Side-chain swaps in a minibinder against Sugar transport-related sRNA regulator N-term

The target was Sugar transport-related sRNA regulator N-term, from Paenibacillus.

Target sequence: MLTIEHYLTLYRRFADKLRDEVEVSLVDVADALYCTERNARLILRKLSEESFIEWKAGQGRGNRSRIIFREDNESLLLGLAQKFTEAGDCNKAFHLLQTFSADTATIEIFMAWMSNGLSSL

Starting binder sequence: MDERREEMKEELLELLMEMWQNGDGDFRDVLKDFAEKAGLSPEEMRELFQEVVKDFVEVIKAIQQ

All structures and changes in binding described here came from computation, not from measurement.

The swap Q64→R, near the end of the binder's third helix, was predicted to improve binding. Glutamine had only grazed target A102 and T104, whereas arginine hydrogen-bonded to the backbone of A102. Its longer side chain probably brought a donor within reach of this target loop, where backbone carbonyls need not be tied up in a helix. Binder M19 also gained packing against target F94. This mutant became the template for further swaps.

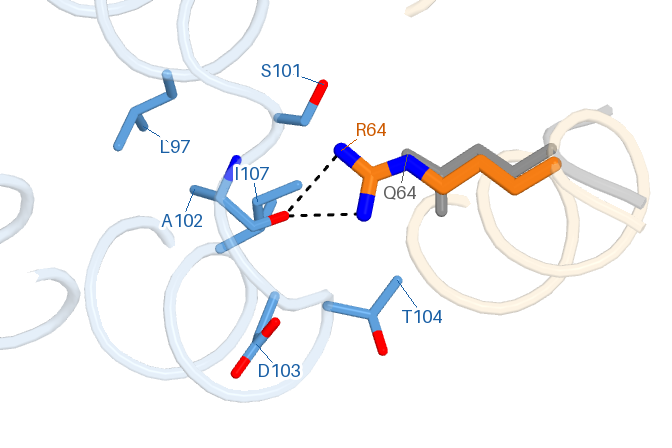
Q64→R beside target A102, T104 and I107, with the old side chain in gray, the new one in orange and target residues in blue. Each close-up shows one of several predicted models, with close polar atoms joined by dashes; the text follows the consensus of the predictions, so the two can differ.

In the binder's second helix, F27→I/R28→Q left predicted binding about the same. Isoleucine lay against target C90, F94 and M114 as phenylalanine had, suggesting that an aliphatic group could cover this hydrophobic patch. Glutamine rested on C90, while arginine had only brushed C90, G117 and L121. The template was retained.

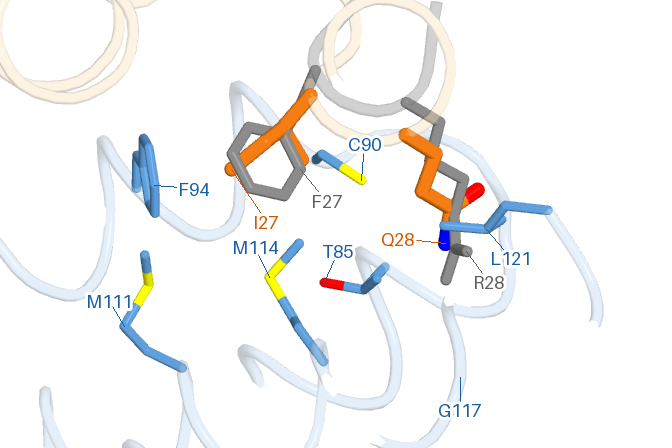
F27→I/R28→Q with target C90, F94, M114 and L121.

On its own, R28→Q came out level with the template in the prediction and was not kept. Arginine's faint contacts gave way to equally faint ones with target M114, L118 and L121, so the positive charge apparently contributed little in this pose.

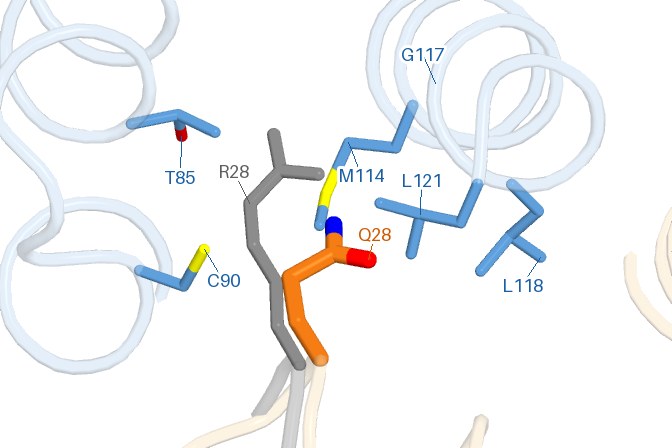
R28→Q among target C90, M114, L118 and L121.

The mutant M19→E/D24→N made no appreciable difference to predicted binding and was set aside. In the first helix, glutamate gave up most of methionine's packing on target F94, which suggested that this contact was dispensable. In the following binder loop, asparagine skimmed target N91 just as aspartate had.

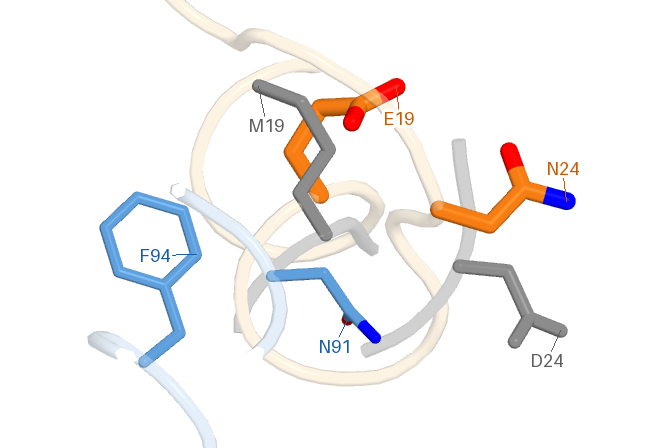
M19→E/D24→N with target N91 and F94.

With R46→K, in the third helix, predicted binding was essentially unchanged. Lysine preserved the positive charge and the packing on target S115, and it added packing and a hydrogen bond to N116. The new bond may have been worth little because water competes for such polar partners. The template kept arginine.

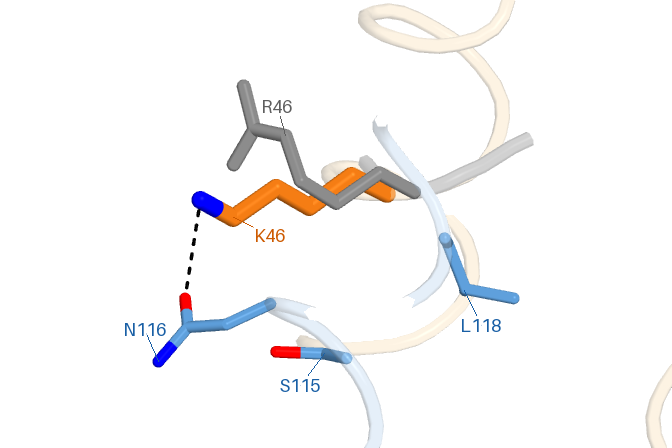
R46→K near target S115, N116 and L118.

The loop swap D24→Y came out neither ahead nor behind in the prediction and was dropped. Despite its large ring, tyrosine made no more than aspartate's glancing contact with target N91. Elsewhere, binder R46 gained a hydrogen bond to the backbone of target S115, without evident benefit.

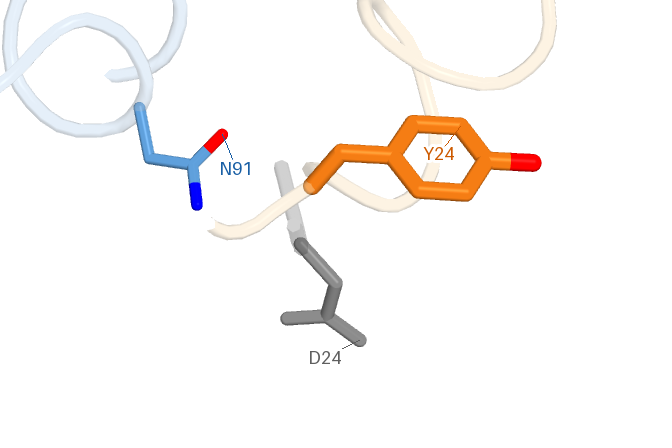
D24→Y beside target N91.

At the start of the third helix, P42→G had little effect on predicted binding. Both proline and glycine sat at the fringe of target L118, S119 and L121, so removing the ring sacrificed little contact. Binder K32 picked up packing on target L121, and the template stayed as it was.

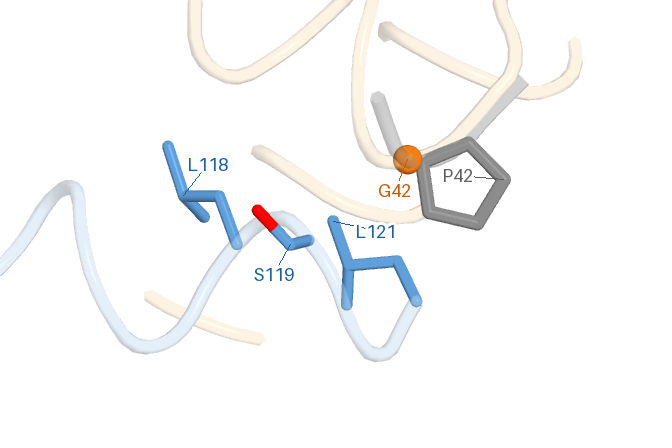
P42→G with target L118, S119 and L121.

The third-helix mutant Q50→L/R64→L was predicted to impair binding severely and was discarded. Leucine at position 50 lay against target A112 and S115 but could not reproduce glutamine's hydrogen bond to S115. Leucine at position 64 lost the bond to the A102 backbone and only grazed T104. Binder I60 also came away from target I107, although binder F27 gained contact with target M111 and binder R46 bonded to the S115 backbone. Trading polar bonds for nonpolar surface was a plausible cause, but the cost could not be divided between the swaps.

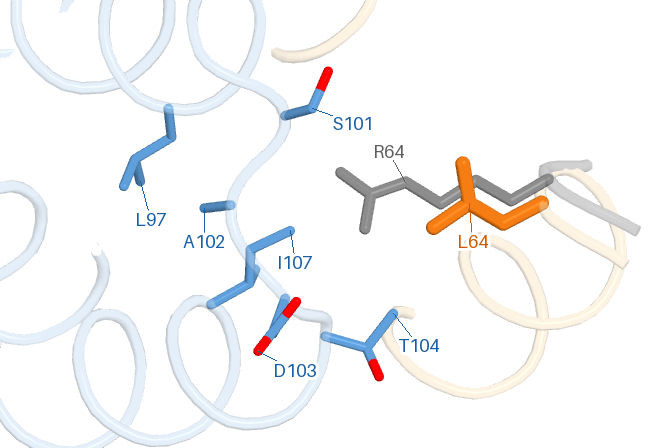
R64→L near target A102, T104 and I107.

For F56→Y/V57→E, also in the third helix, the prediction fell far behind the template, which was retained. Phenylalanine had rested on target M111, and valine on E108. The mutant could not be placed reliably on the target, so its contacts were unknown. A hydroxyl beside methionine and a negative charge beside E108 might each have been unfavorable, but neither was tested separately.

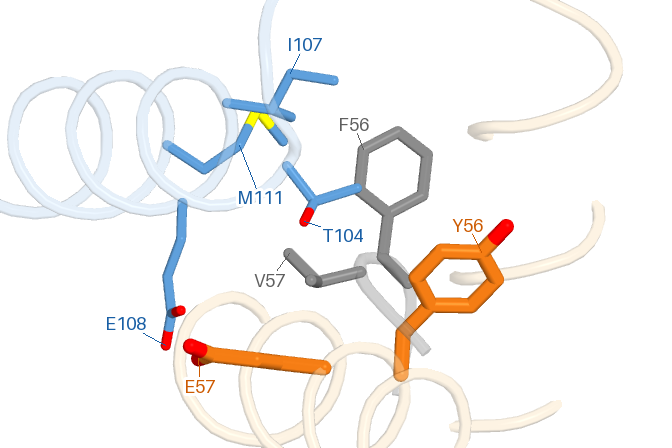
F56→Y/V57→E laid onto the template's pose, with target T104, I107, E108 and M111.

The single swap R64→Y was predicted to impair binding sharply and was not adopted. Tyrosine found no stable contact with the target, the hydrogen bond to the A102 backbone disappeared, and binder I60 again left target I107. Together with the glutamine and leucine variants, this suggested that arginine's long, flexible donor helped to hold this end of the helix against the target.

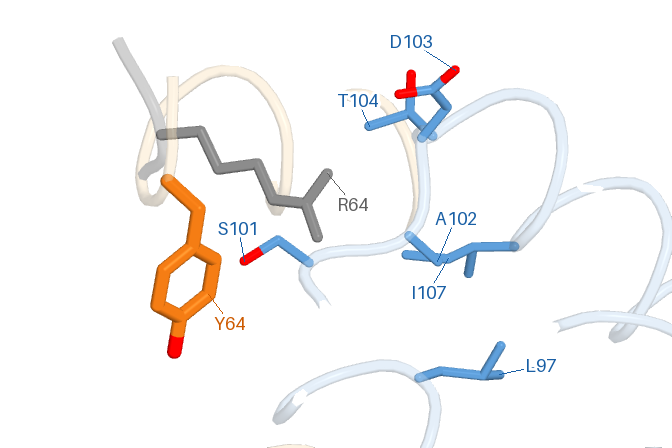
R64→Y near target A102, T104 and I107.

Lengthening the acidic loop residue with D24→E left predicted binding much as before, and the template was unchanged. Glutamate remained at the edge of target N91. Like asparagine and tyrosine, it indicated a peripheral position with little preference for charge or size.

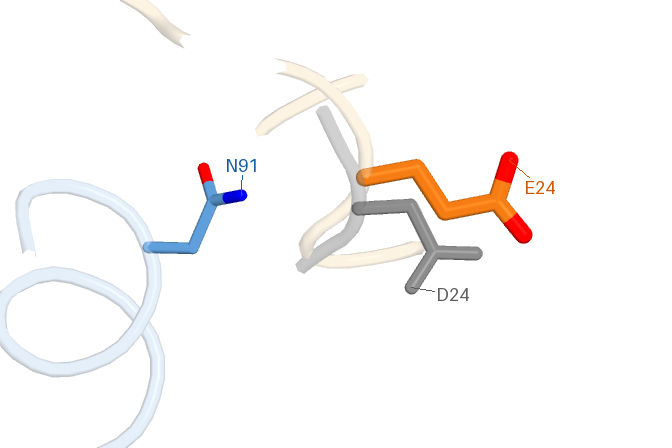
D24→E beside target N91.

The mutant L16→Y/F49→H came out ahead in the prediction. In the first helix, tyrosine packed on target M111 as leucine had, now offering an aromatic ring, a common partner for methionine sulfur. In the third helix, phenylalanine had lain across target M111, S115 and L118; histidine kept the S115 contact and hydrogen-bonded to the M111 backbone. A ring able to donate a hydrogen bond may have suited this partly polar spot.

The surrounding contacts also shifted. Binder F27 reached target M111, and binder R28 packed on target T85 and bonded to its backbone, while binder M19 and R46 lost their packing on target F94 and S115, respectively. The gain could not be assigned to either swap alone, and both were carried into the new template.

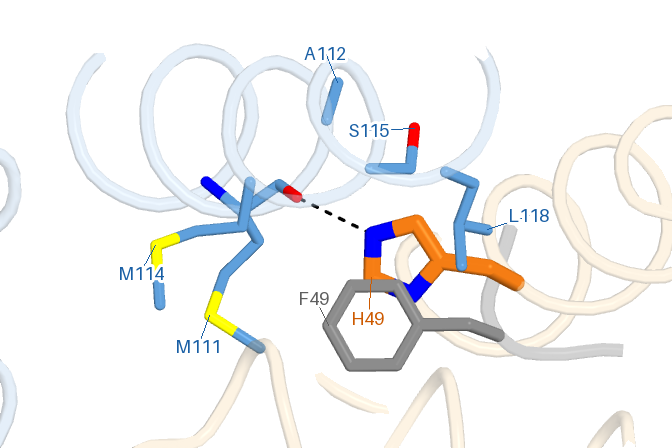
F49→H with target M111, S115 and L118.

In the second helix, L31→N was predicted to impair binding greatly. Leucine had packed on target S115, whereas asparagine lay against L118. Binder R28 lost its packing on target T85, and binder P42 and M45 lost theirs on L118. Binder M19 regained target F94, and binder G23 and G25 made backbone hydrogen bonds to target H95 and N91, but these did not compensate. The leucine probably supported the local hydrophobic packing in a way that a polar amide could not, and it was retained.

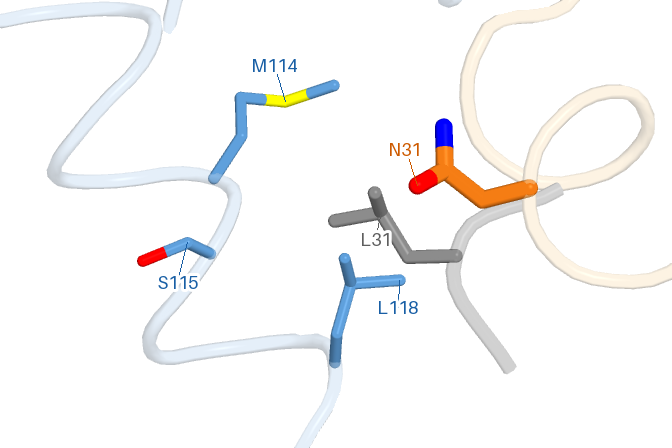
L31→N with target M114, S115 and L118.

The mutant R28→D/V53→L finished far behind in the prediction and was discarded. The short, acidic aspartate lost arginine's packing and backbone hydrogen bond at target T85 and only brushed M114. In the third helix, leucine touched target E108 and M111 as valine had. Binder L31 came off target S115, and binder P42 and M45 came off L118. The lost T85 contact, the extra bulk at position 53, or both may have unsettled the interface.

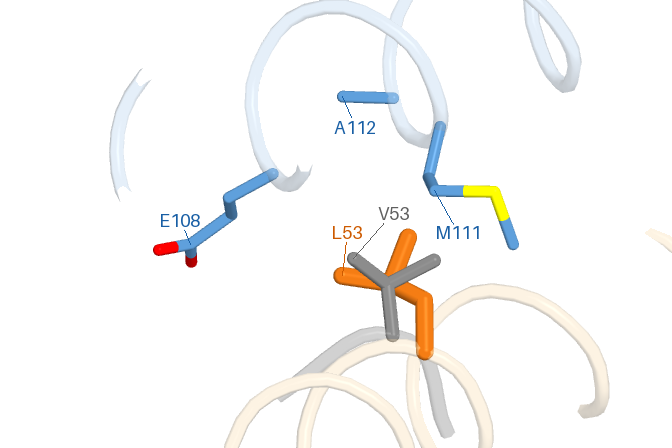
V53→L with target E108, M111 and A112.

Repeated on the current template, F27→I/R28→Q was predicted to impair binding and was not kept. Isoleucine preserved the contacts with target F94, M111 and M114, but glutamine bonded to the M114 backbone in place of arginine's hold on T85. Binder H49 and F56 gained packing on target M111 and I107, while binder L31 and P42 lost it on S115 and L118. The same pair had been neutral before R28 engaged T85, so the arginine may have acquired a role, although a cost from isoleucine could not be excluded.

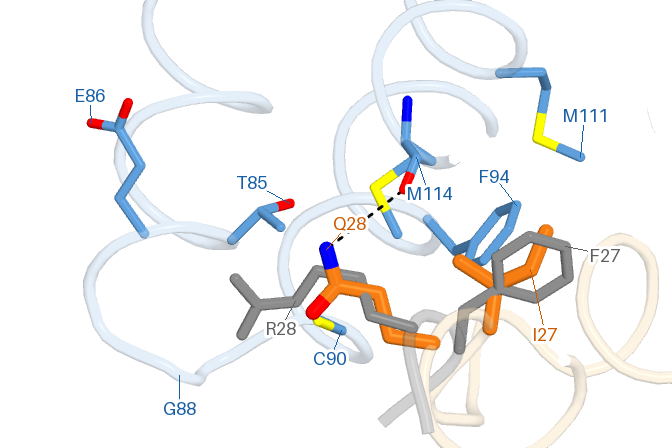
F27→I/R28→Q with target T85, F94, M111 and M114.

When P42→G was tried on this template, predicted binding again held steady. Proline now packed on target L118, and glycine only skimmed L118 and L121, while binder K32 gained contact with L121. The proline contact therefore seemed minor or replaceable. The template was left unchanged.

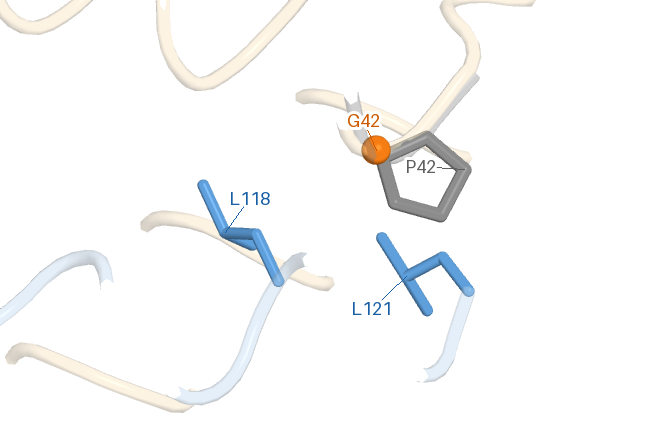
P42→G near target L118 and L121.

The charge reversal E7→R, in the first helix, came out about even in the prediction and was not carried forward. Neither side chain made a lasting contact with the target, consistent with a position outside the interface.

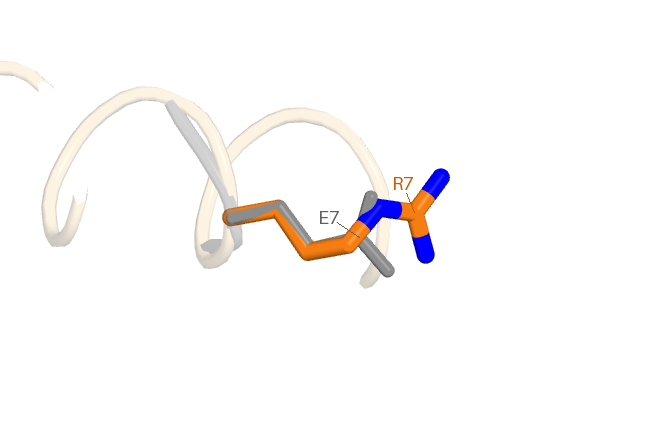
E7→R, with no target residue close enough to be drawn.

In the third helix, V57→H was predicted to impair binding substantially and was discarded. Histidine kept valine's packing on target T104 and E108 and added a hydrogen bond to E108, and binder K32 reached target L121. However, binder L31 and P42 lost their packing on target S115 and L118. The local contacts did not explain the penalty; the larger ring may have shifted how the binder sat.

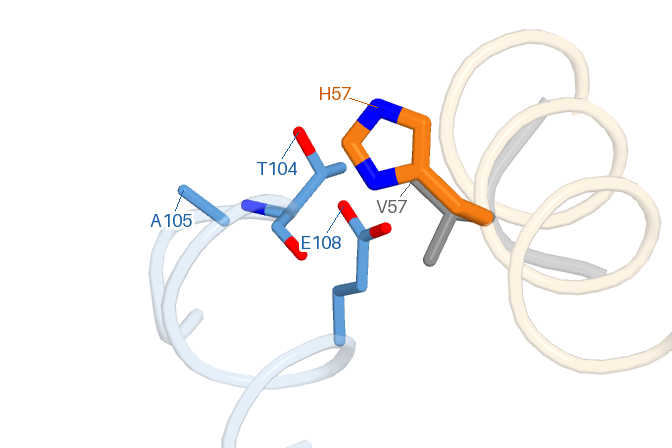
V57→H with target T104, A105 and E108.

The best design overall carried L16→Y/F49→H/Q64→R. It came out far ahead of the starting binder in the prediction, with a confidently modelled interface.

Final binder sequence: MDERREEMKEELLELYMEMWQNGDGDFRDVLKDFAEKAGLSPEEMRELHQEVVKDFVEVIKAIRQ

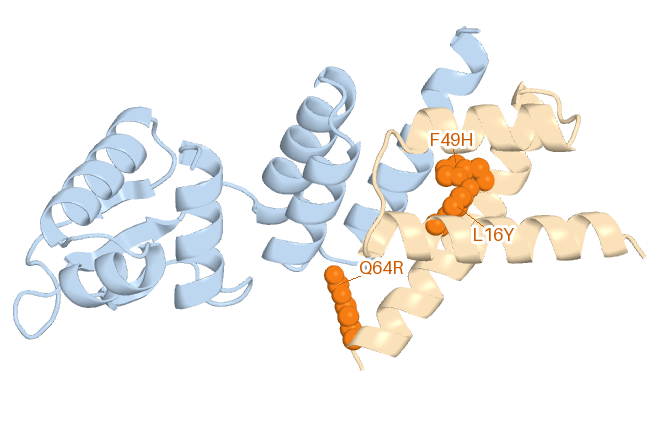
The final complex, with the target in pale blue, the binder in pale orange and the side chains that differ from the start as orange spheres.

The predictions favored a hydrophobic center surrounded by hydrogen bonds to the target's backbone. Binder Y16, F27, V53 and F56 gathered around target M111, and F27 also covered F94 and M114. Binder W20, which was never swapped, lay across target F94, L97, Q98 and I107, with I60 also on I107. Nonpolar L31 and M45 covered target S115 and L118. Among the polar contacts, the clearest preference was for a long donor, arginine, at binder position 64 to reach the target A102 backbone. Histidine at 49, bonded to M111, was favored together with tyrosine at 16, and arginine at 28 appeared useful once it could reach T85.

The predictions disfavored tyrosine in place of R64, a polar amide at 31, and the larger, polar side chains tried in place of V57. They also disfavored the pairs Q50→L/R64→L, F56→Y/V57→E and R28→D/V53→L, and F27→I/R28→Q once T85 was engaged. Binder positions 7, 19, 24, 42 and 46 tolerated the swaps tried. An added hydrogen bond did not by itself improve predicted binding, and the favored designs kept the surrounding packing largely intact.